# Nanobody substitutions against an AbiEii/AbiGii family toxin

The target is a bacterial nucleotidyl transferase of the AbiEii/AbiGii toxin family.

Target sequence: MSILHHQAIKHALSHFNLTYLQEHNILFGGGTRIALDLDEYRTSIDIDFLCPNKKSYRAVRTQVSSNSLGELVASPLTFLREIRSDRDAVRTFIKSNGCNIKLEFVSFDNYNLQAEVQPKWNVPIIDVNSCFITKLLANADRFREPVKKDIVDLIKMYEAWGEPNNLVWDEVDSHYGSAGYNSLRDALNAIANDPLCLEKTFDVCEINHSESNNIIALATEWNELIEGSENFFTP

Starting nanobody: QLQLVESGGGLVQAGGSMRLSCAASRNLYKVPLGWHRQAPGKQRELVAKIMIEMTEYADSVKGRFTISRDNTKNTVYLQMNSLKVEDTAVYYCAANSSRGGPAYWGQGTQVTVSS

Here is the predicted structure of the unmutated complex.
Amino acid sequence: MSILHHQAIKHALSHFNLTYLQEHNILFGGGTRIALDLDEYRTSIDIDFLCPNKKSYRAVRTQVSSNSLGELVASPLTFLREIRSDRDAVRTFIKSNGCNIKLEFVSFDNYNLQAEVQPKWNVPIIDVNSCFITKLLANADRFREPVKKDIVDLIKMYEAWGEPNNLVWDEVDSHYGSAGYNSLRDALNAIANDPLCLEKTFDVCEINHSESNNIIALATEWNELIEGSENFFTP
Amino acid sequence: QLQLVESGGGLVQAGGSMRLSCAASRNLYKVPLGWHRQAPGKQRELVAKIMIEMTEYADSVKGRFTISRDNTKNTVYLQMNSLKVEDTAVYYCAANSSRGGPAYWGQGTQVTVSS
């Protein structure tokens, strides 16, 4: 089932106008960009485009009406809802290969997000550092919720790409102060002390038993390493 | 699992220099990494540790040893200068974790300083 959803996502992405998206810095991001790049470890059914400046978001808004995405697409999509626009986002639902997909274009004009050099899936994508920036901010906002997709994504990113670097922390800290780091630490600590806190997340995200065990082990490893950094100058 | 692999050990004359390397299997930007050593019949002791740009050294090696890292290679180095016979030990790379010190260790590399 998760493979069919991701095929539906890739099919929907093929309808977008790569030239227009690249020209206007409109970047595929969020959990689905991460899941598709990291061997589809979880089901993710949303398409999120991030607009890292006012010109990017304006380029979206100038194309959008209640029933059209204009030059954002190169071939027609099937809309399940009227397209809604406001200051912060354009939102709708589309149908692709029998799947209902939430589609958003979100203003991110206060954040230093970057594109990967090469597009994937017919769209420009956010780079690794930008994946970390957006997920650390999201985890700070949501890690106490019962379904904890953001910390699961961060753990898989740690496995694949290692720890966030200095550029990531500079950006996160400039917007959230210590909350980005503290929420990561607290989320990992909670998992290490009570892995059952992820049980609902594993079910909702359709994460198999083997991958669930791997995620818990990685969270434990990362939590231990973070505790060591907090004790750097104490024996 | 996180893995740490040391290299660069061997035999060196007193007064000489040697550089040890520790390659980590994962990018460990904020993780404290360090070198410990164990001489025959002695307990393992901290030599030097680094987190980001913060460093700490054992008193016995200050001014002679320098810890550094290359984030592009996931590698930590220990530059050892003005070596003494007393520096003879097995040198271990370690990643710090919870209480009680390092939780992840390399296999160690022998350093022998001859007079």

All complex structures here are predicted, and every effect on binding is computed from them rather than measured.

## M51->L + N96->L

With M51->L + N96->L, in CDR2 and CDR3, predicted binding is essentially unchanged. Neither this design nor the starting nanobody docks convincingly, so there are no reliable contacts to compare. The start remains the reference, the best design so far, on which the next substitutions are made.

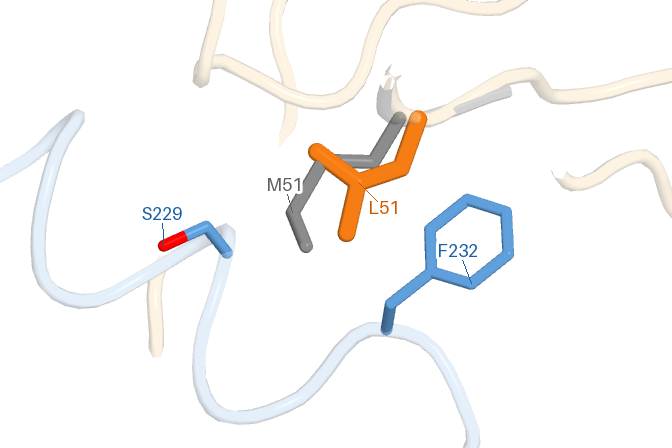
M51->L near target S229 and F232, with the old side chain gray, the new one orange and target residues blue. Here and below, any dashes link polar atoms that lie close in one sampled model; the text goes by what most predictions agree on, which may be fewer bonds.

## N96->L + S97->L

The CDR3 pair N96->L + S97->L is predicted to impair binding and is dropped. The nanobody's placement is still uncertain, so contacts cannot explain the loss.

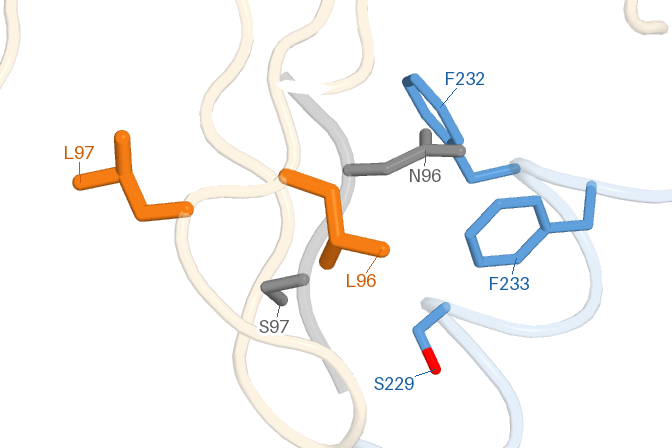
N96->L + S97->L near target S229, F232 and F233, with the old binder overlaid on the new pose.

## P32->V + E56->G

Predicted binding is much stronger with P32->V + E56->G, which becomes the reference. A defined pose emerges: V32 in CDR1 rests against target S229 and F232, while G56 in CDR2 only grazes F232. Valine offers a compact nonpolar surface to that ring, and replacing proline may free the loop to adjust. Removing the glutamate could also help, and the two effects cannot be separated.

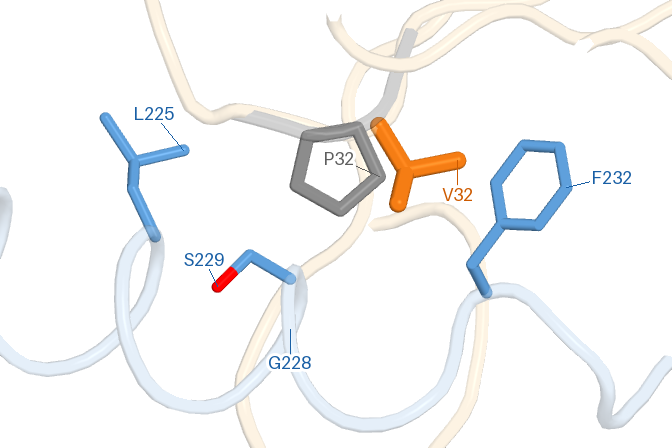
P32->V among target L225, G228, S229 and F232.

## K49->M + Y104->H

K49->M + Y104->H sharply lowers predicted affinity and is not kept. In the reference, K49 in CDR2 lies against target F232 and hydrogen-bonds to the backbone of F232 and T234. Y104 in CDR3 hydrogen-bonds to target E224 and contacts L225. Methionine cannot donate lysine's bonds and histidine is shorter than tyrosine, either of which could explain why the pose becomes uncertain.

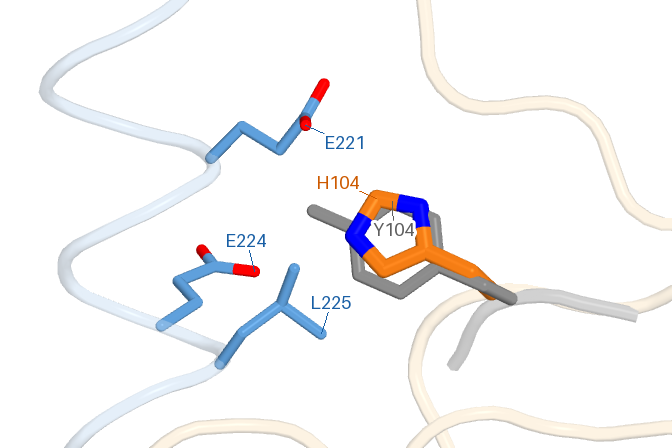
Y104->H beside target E221, E224 and L225.

## N27->R + S97->E

Predicted binding is far weaker after N27->R + S97->E, and the reference stays. Binder N27, in CDR1, normally makes a main-chain hydrogen bond with target E163, while binder S97 brushes target E224 and G228. The new design has no dependable pose, perhaps because its glutamate is repelled by E224.

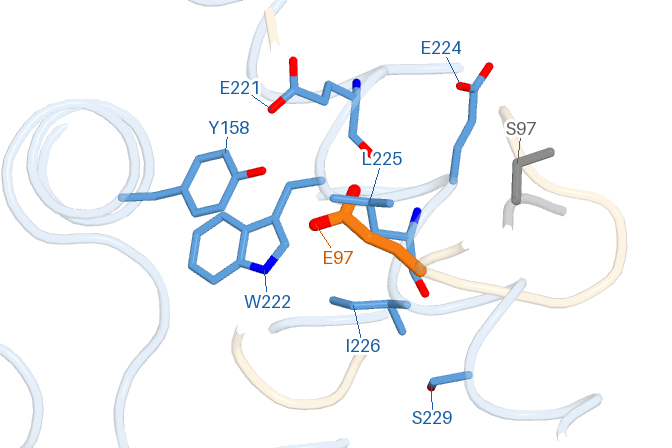
S97->E overlaid on the reference pose, with target E221, E224 and L225.

## V32->A + S98->N

V32->A + S98->N reduces predicted binding and is set aside. Binder A32 still meets target S229 and F232, adding a backbone hydrogen bond to S229. In CDR3, N98 stays against target E227 but loses serine's hydrogen bond to it, along with the main-chain bond to target E224. New packing, of binder K30 on target W169 and binder Y104 on target E221, apparently does not offset the lost bonds or the smaller side chain at 32.

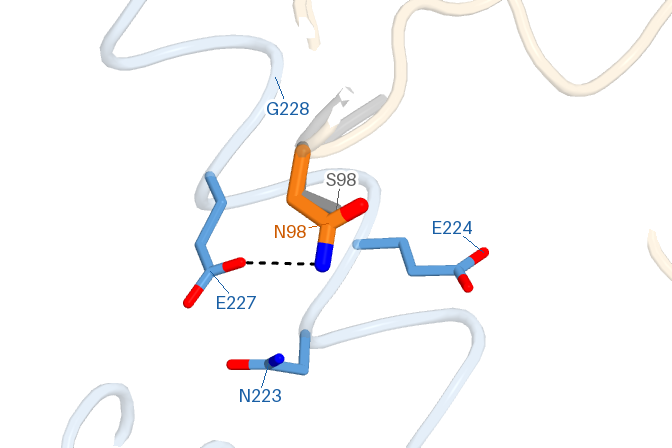
S98->N with target E224, E227 and G228.

## K49->N + Y104->L

A large drop in predicted affinity follows K49->N + Y104->L, leaving the reference in place. The nanobody no longer docks reliably. Asparagine is polar but probably too short to reach the target backbone at F232 and T234, and leucine has no hydroxyl for target E224. These positions again change together, so either could dominate.

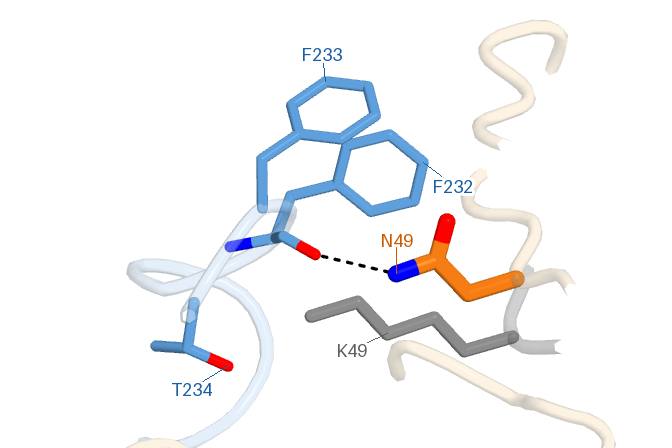
K49->N beside target F232, F233 and T234.

## R26->P + T55->R

R26->P + T55->R is predicted to impair binding severely and is discarded. In CDR1, R26 leans on target Y158, hydrogen-bonds to the E159 backbone and forms a salt bridge with E221, whereas T55 in CDR2 hardly reaches target F232. Proline cannot supply arginine's polar contacts, which seems the likelier reason that no clear pose remains.

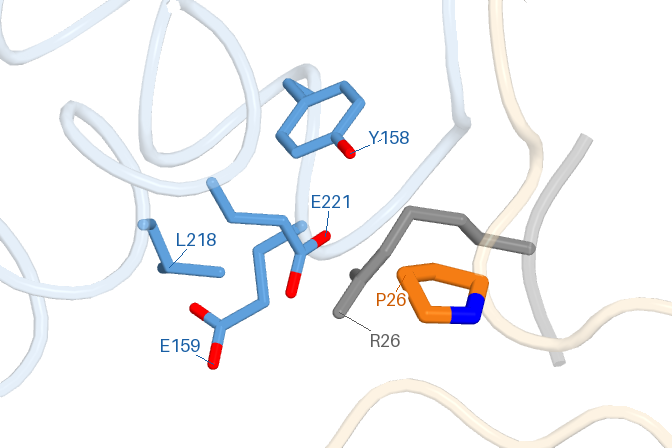
R26->P superimposed on the reference pose, near target Y158, E159 and E221.

## Y29->T + M51->L

With Y29->T + M51->L, predicted affinity is much lower, so the reference holds. Y29 in CDR1 spreads across target E163, N165, N166 and W169, but threonine keeps only the backbone bond to E163. Binder L51 retains methionine's contact with target F232 but not S229. Elsewhere, binder K49 loses its bond to target T234, and binder K30 gains contact with target W169. The missing aromatic surface is a plausible main cost.

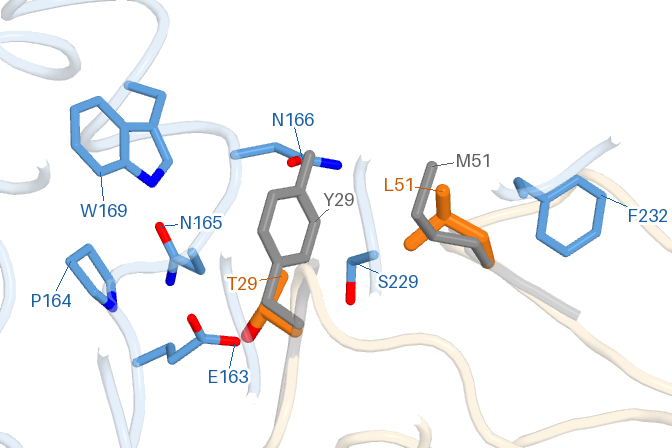
Y29->T + M51->L with target E163, N165, W169, S229 and F232.

## N27->R + Y29->L

Predicted binding is greatly reduced by N27->R + Y29->L, and neither substitution is kept. Binder R27 preserves the main-chain bond with target E163, adds another bond to that backbone and contacts G162. Binder L29 keeps its own backbone bond but packs only against target N165, and the bond from binder K49 to target T234 disappears. Leucine, like threonine, seems unable to stand in for the tyrosine ring.

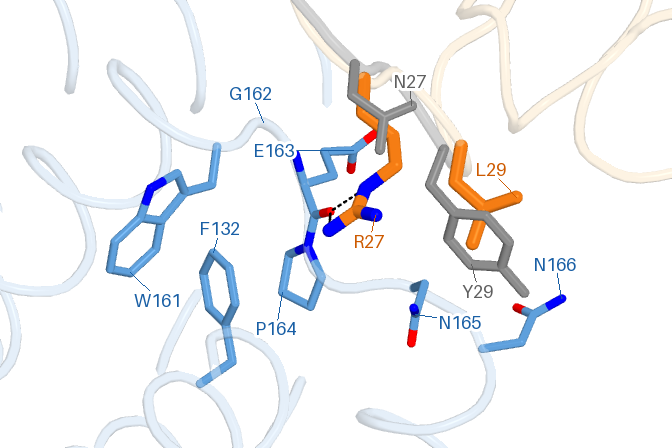
N27->R + Y29->L with target G162, E163, N165 and N166.

## S97->D + G101->I

The CDR3 substitutions S97->D + G101->I make predicted binding far weaker and are dropped. The pose becomes uncertain, although S97 only skims the target and G101 has no consistent contact. Aspartate may be repelled by target E224, or isoleucine may forbid a loop shape that glycine allows.

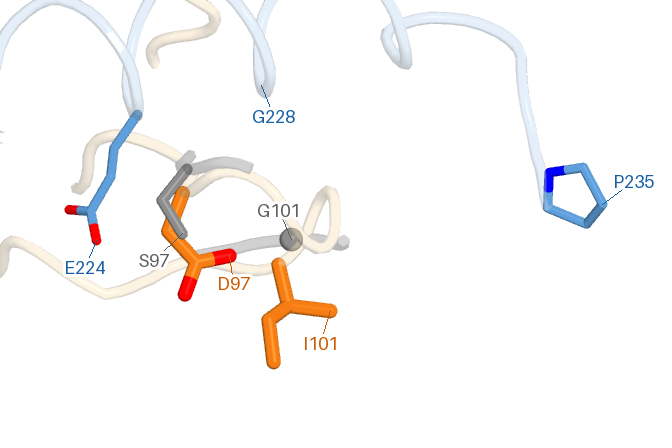
S97->D + G101->I with target E224, G228 and P235.

## M51->L + M54->E

Predicted binding is improved by M51->L + M54->E, and this CDR2 design becomes the reference. Like the methionines they replace, L51 contacts target S229 and F232, and E54 contacts target F232 and F233. Binder K49 even loses its bond to target T234, so the contacts do not explain the gain. They do suggest that this bond is dispensable, which strengthens the case for binder Y29 in the earlier losses.

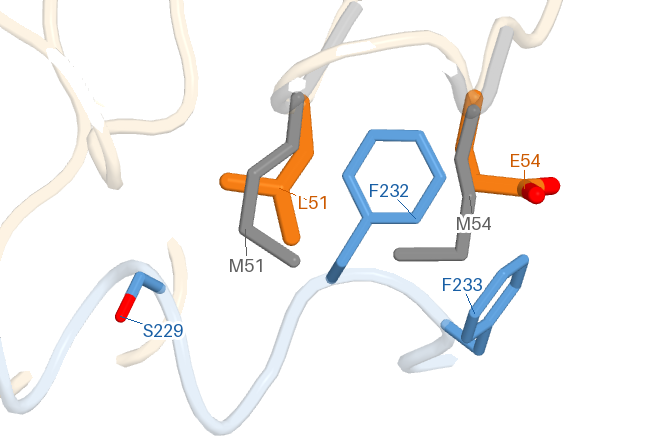
M51->L + M54->E beside target S229, F232 and F233.

## R26->Y + A95->F

Against the new reference, R26->Y + A95->F gives much lower predicted affinity and is rejected. No reliable pose survives. Tyrosine cannot reproduce arginine's salt bridge to target E221, and phenylalanine may crowd the base of CDR3, where A95 just reaches target L225.

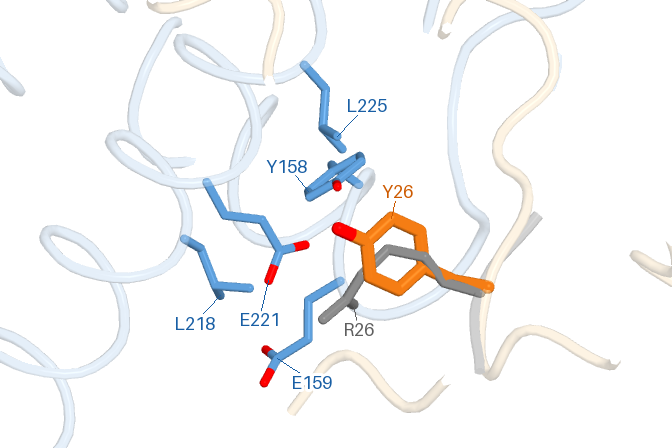
R26->Y laid over the reference pose, near target Y158, E159 and E221.

## Y29->N + V32->F

Y29->N + V32->F weakens predicted binding greatly, and the reference stands. The nanobody docks differently: N29 has none of tyrosine's steady contacts, and F32 grazes target E163, whereas valine sat against target F232. Losing one ring, adding the other, or both may disrupt the fit of CDR1.

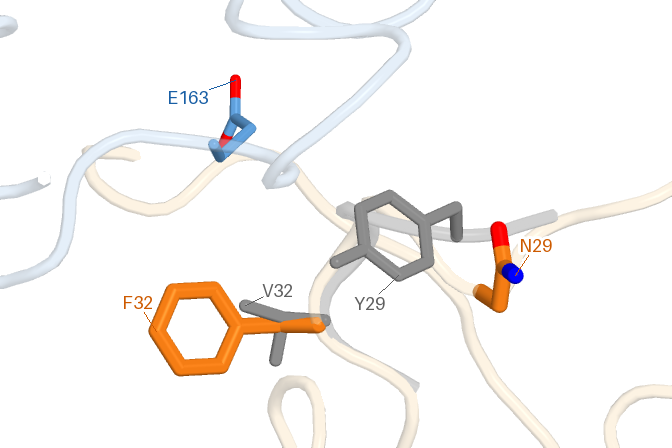
Y29->N + V32->F near target E163, with the old binder overlaid on the new pose.

## R26->I + K30->I

Predicted affinity falls steeply with R26->I + K30->I, which is not carried forward. These CDR1 substitutions leave the docking unresolved. Binder K30 bonds to target E163 through its backbone, which isoleucine could in principle do too, so suspicion falls on the lost R26 contacts and the reduced positive charge facing an acidic surface.

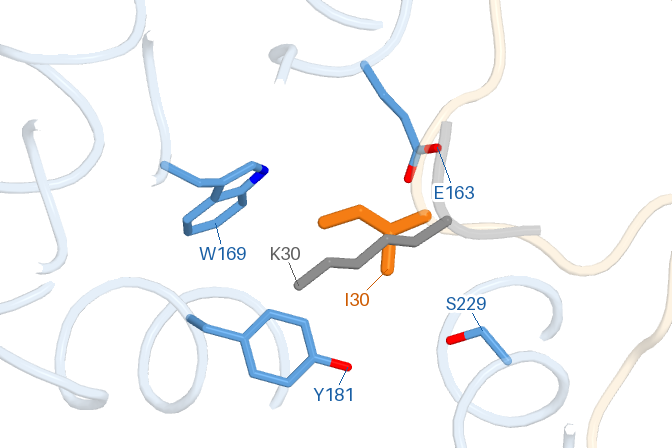
K30->I with target E163, W169 and Y181.

## N27->D + S97->D

N27->D + S97->D is predicted to impair binding heavily, so the reference is retained. Binder N27 pairs with the backbone of target E163, and binder S97 lies at the edge of target E224, E227 and G228. Both aspartates would sit near glutamates, and repulsion may be why the design has no trustworthy pose.

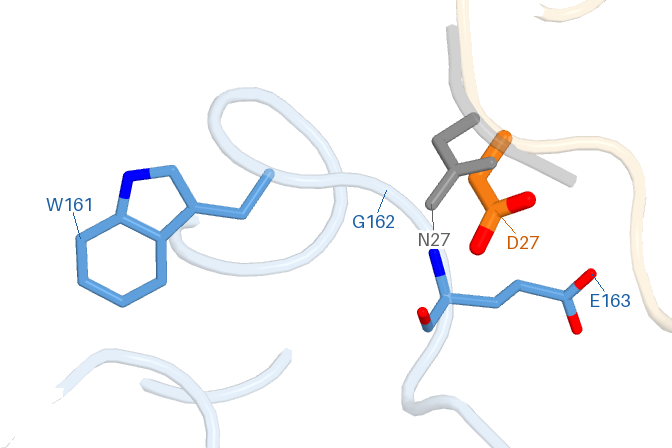
N27->D placed on the reference pose, near target W161, G162 and E163.

## The final design and what the target favors

The best design carries P32->V + M51->L + M54->E + E56->G. Its predicted binding is far stronger than that of the start, though the modelled interface is only moderately certain.

Final sequence: QLQLVESGGGLVQAGGSMRLSCAASRNLYKVVLGWHRQAPGKQRELVAKILIEETGYADSVKGRFTISRDNTKNTVYLQMNSLKVEDTAVYYCAANSSRGGPAYWGQGTQVTVSS

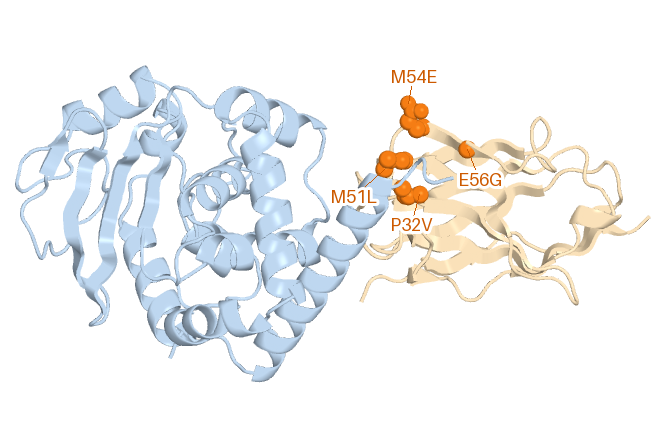
The final complex, with the target pale blue, the binder pale orange and side chains that differ from the start as orange spheres.

The predictions favor a CDR1 with arginine at 26 to pair with target E221, tyrosine at 29 to cover E163, N165, N166 and W169, and backbone bonds from binder 27, 29 and 30 to target E163. Around target F232 and F233, they favor a compact valine at 32, a long hydrogen-bond donor such as lysine at 49, and leucine at 51 with glutamate at 54. Along the target helix from E221 to G228, binder L2, V31 and N96 supply packing, with a small serine preferred at 98 and a tyrosine at 104 that reaches both E224 and L225.

They disfavor acidic residues at binder 27 or 97, removal of the charge at 26 or the ring at 29, and added bulk at 32, 95 or 101. Because every substitution comes paired with another, each single-position preference remains an inference.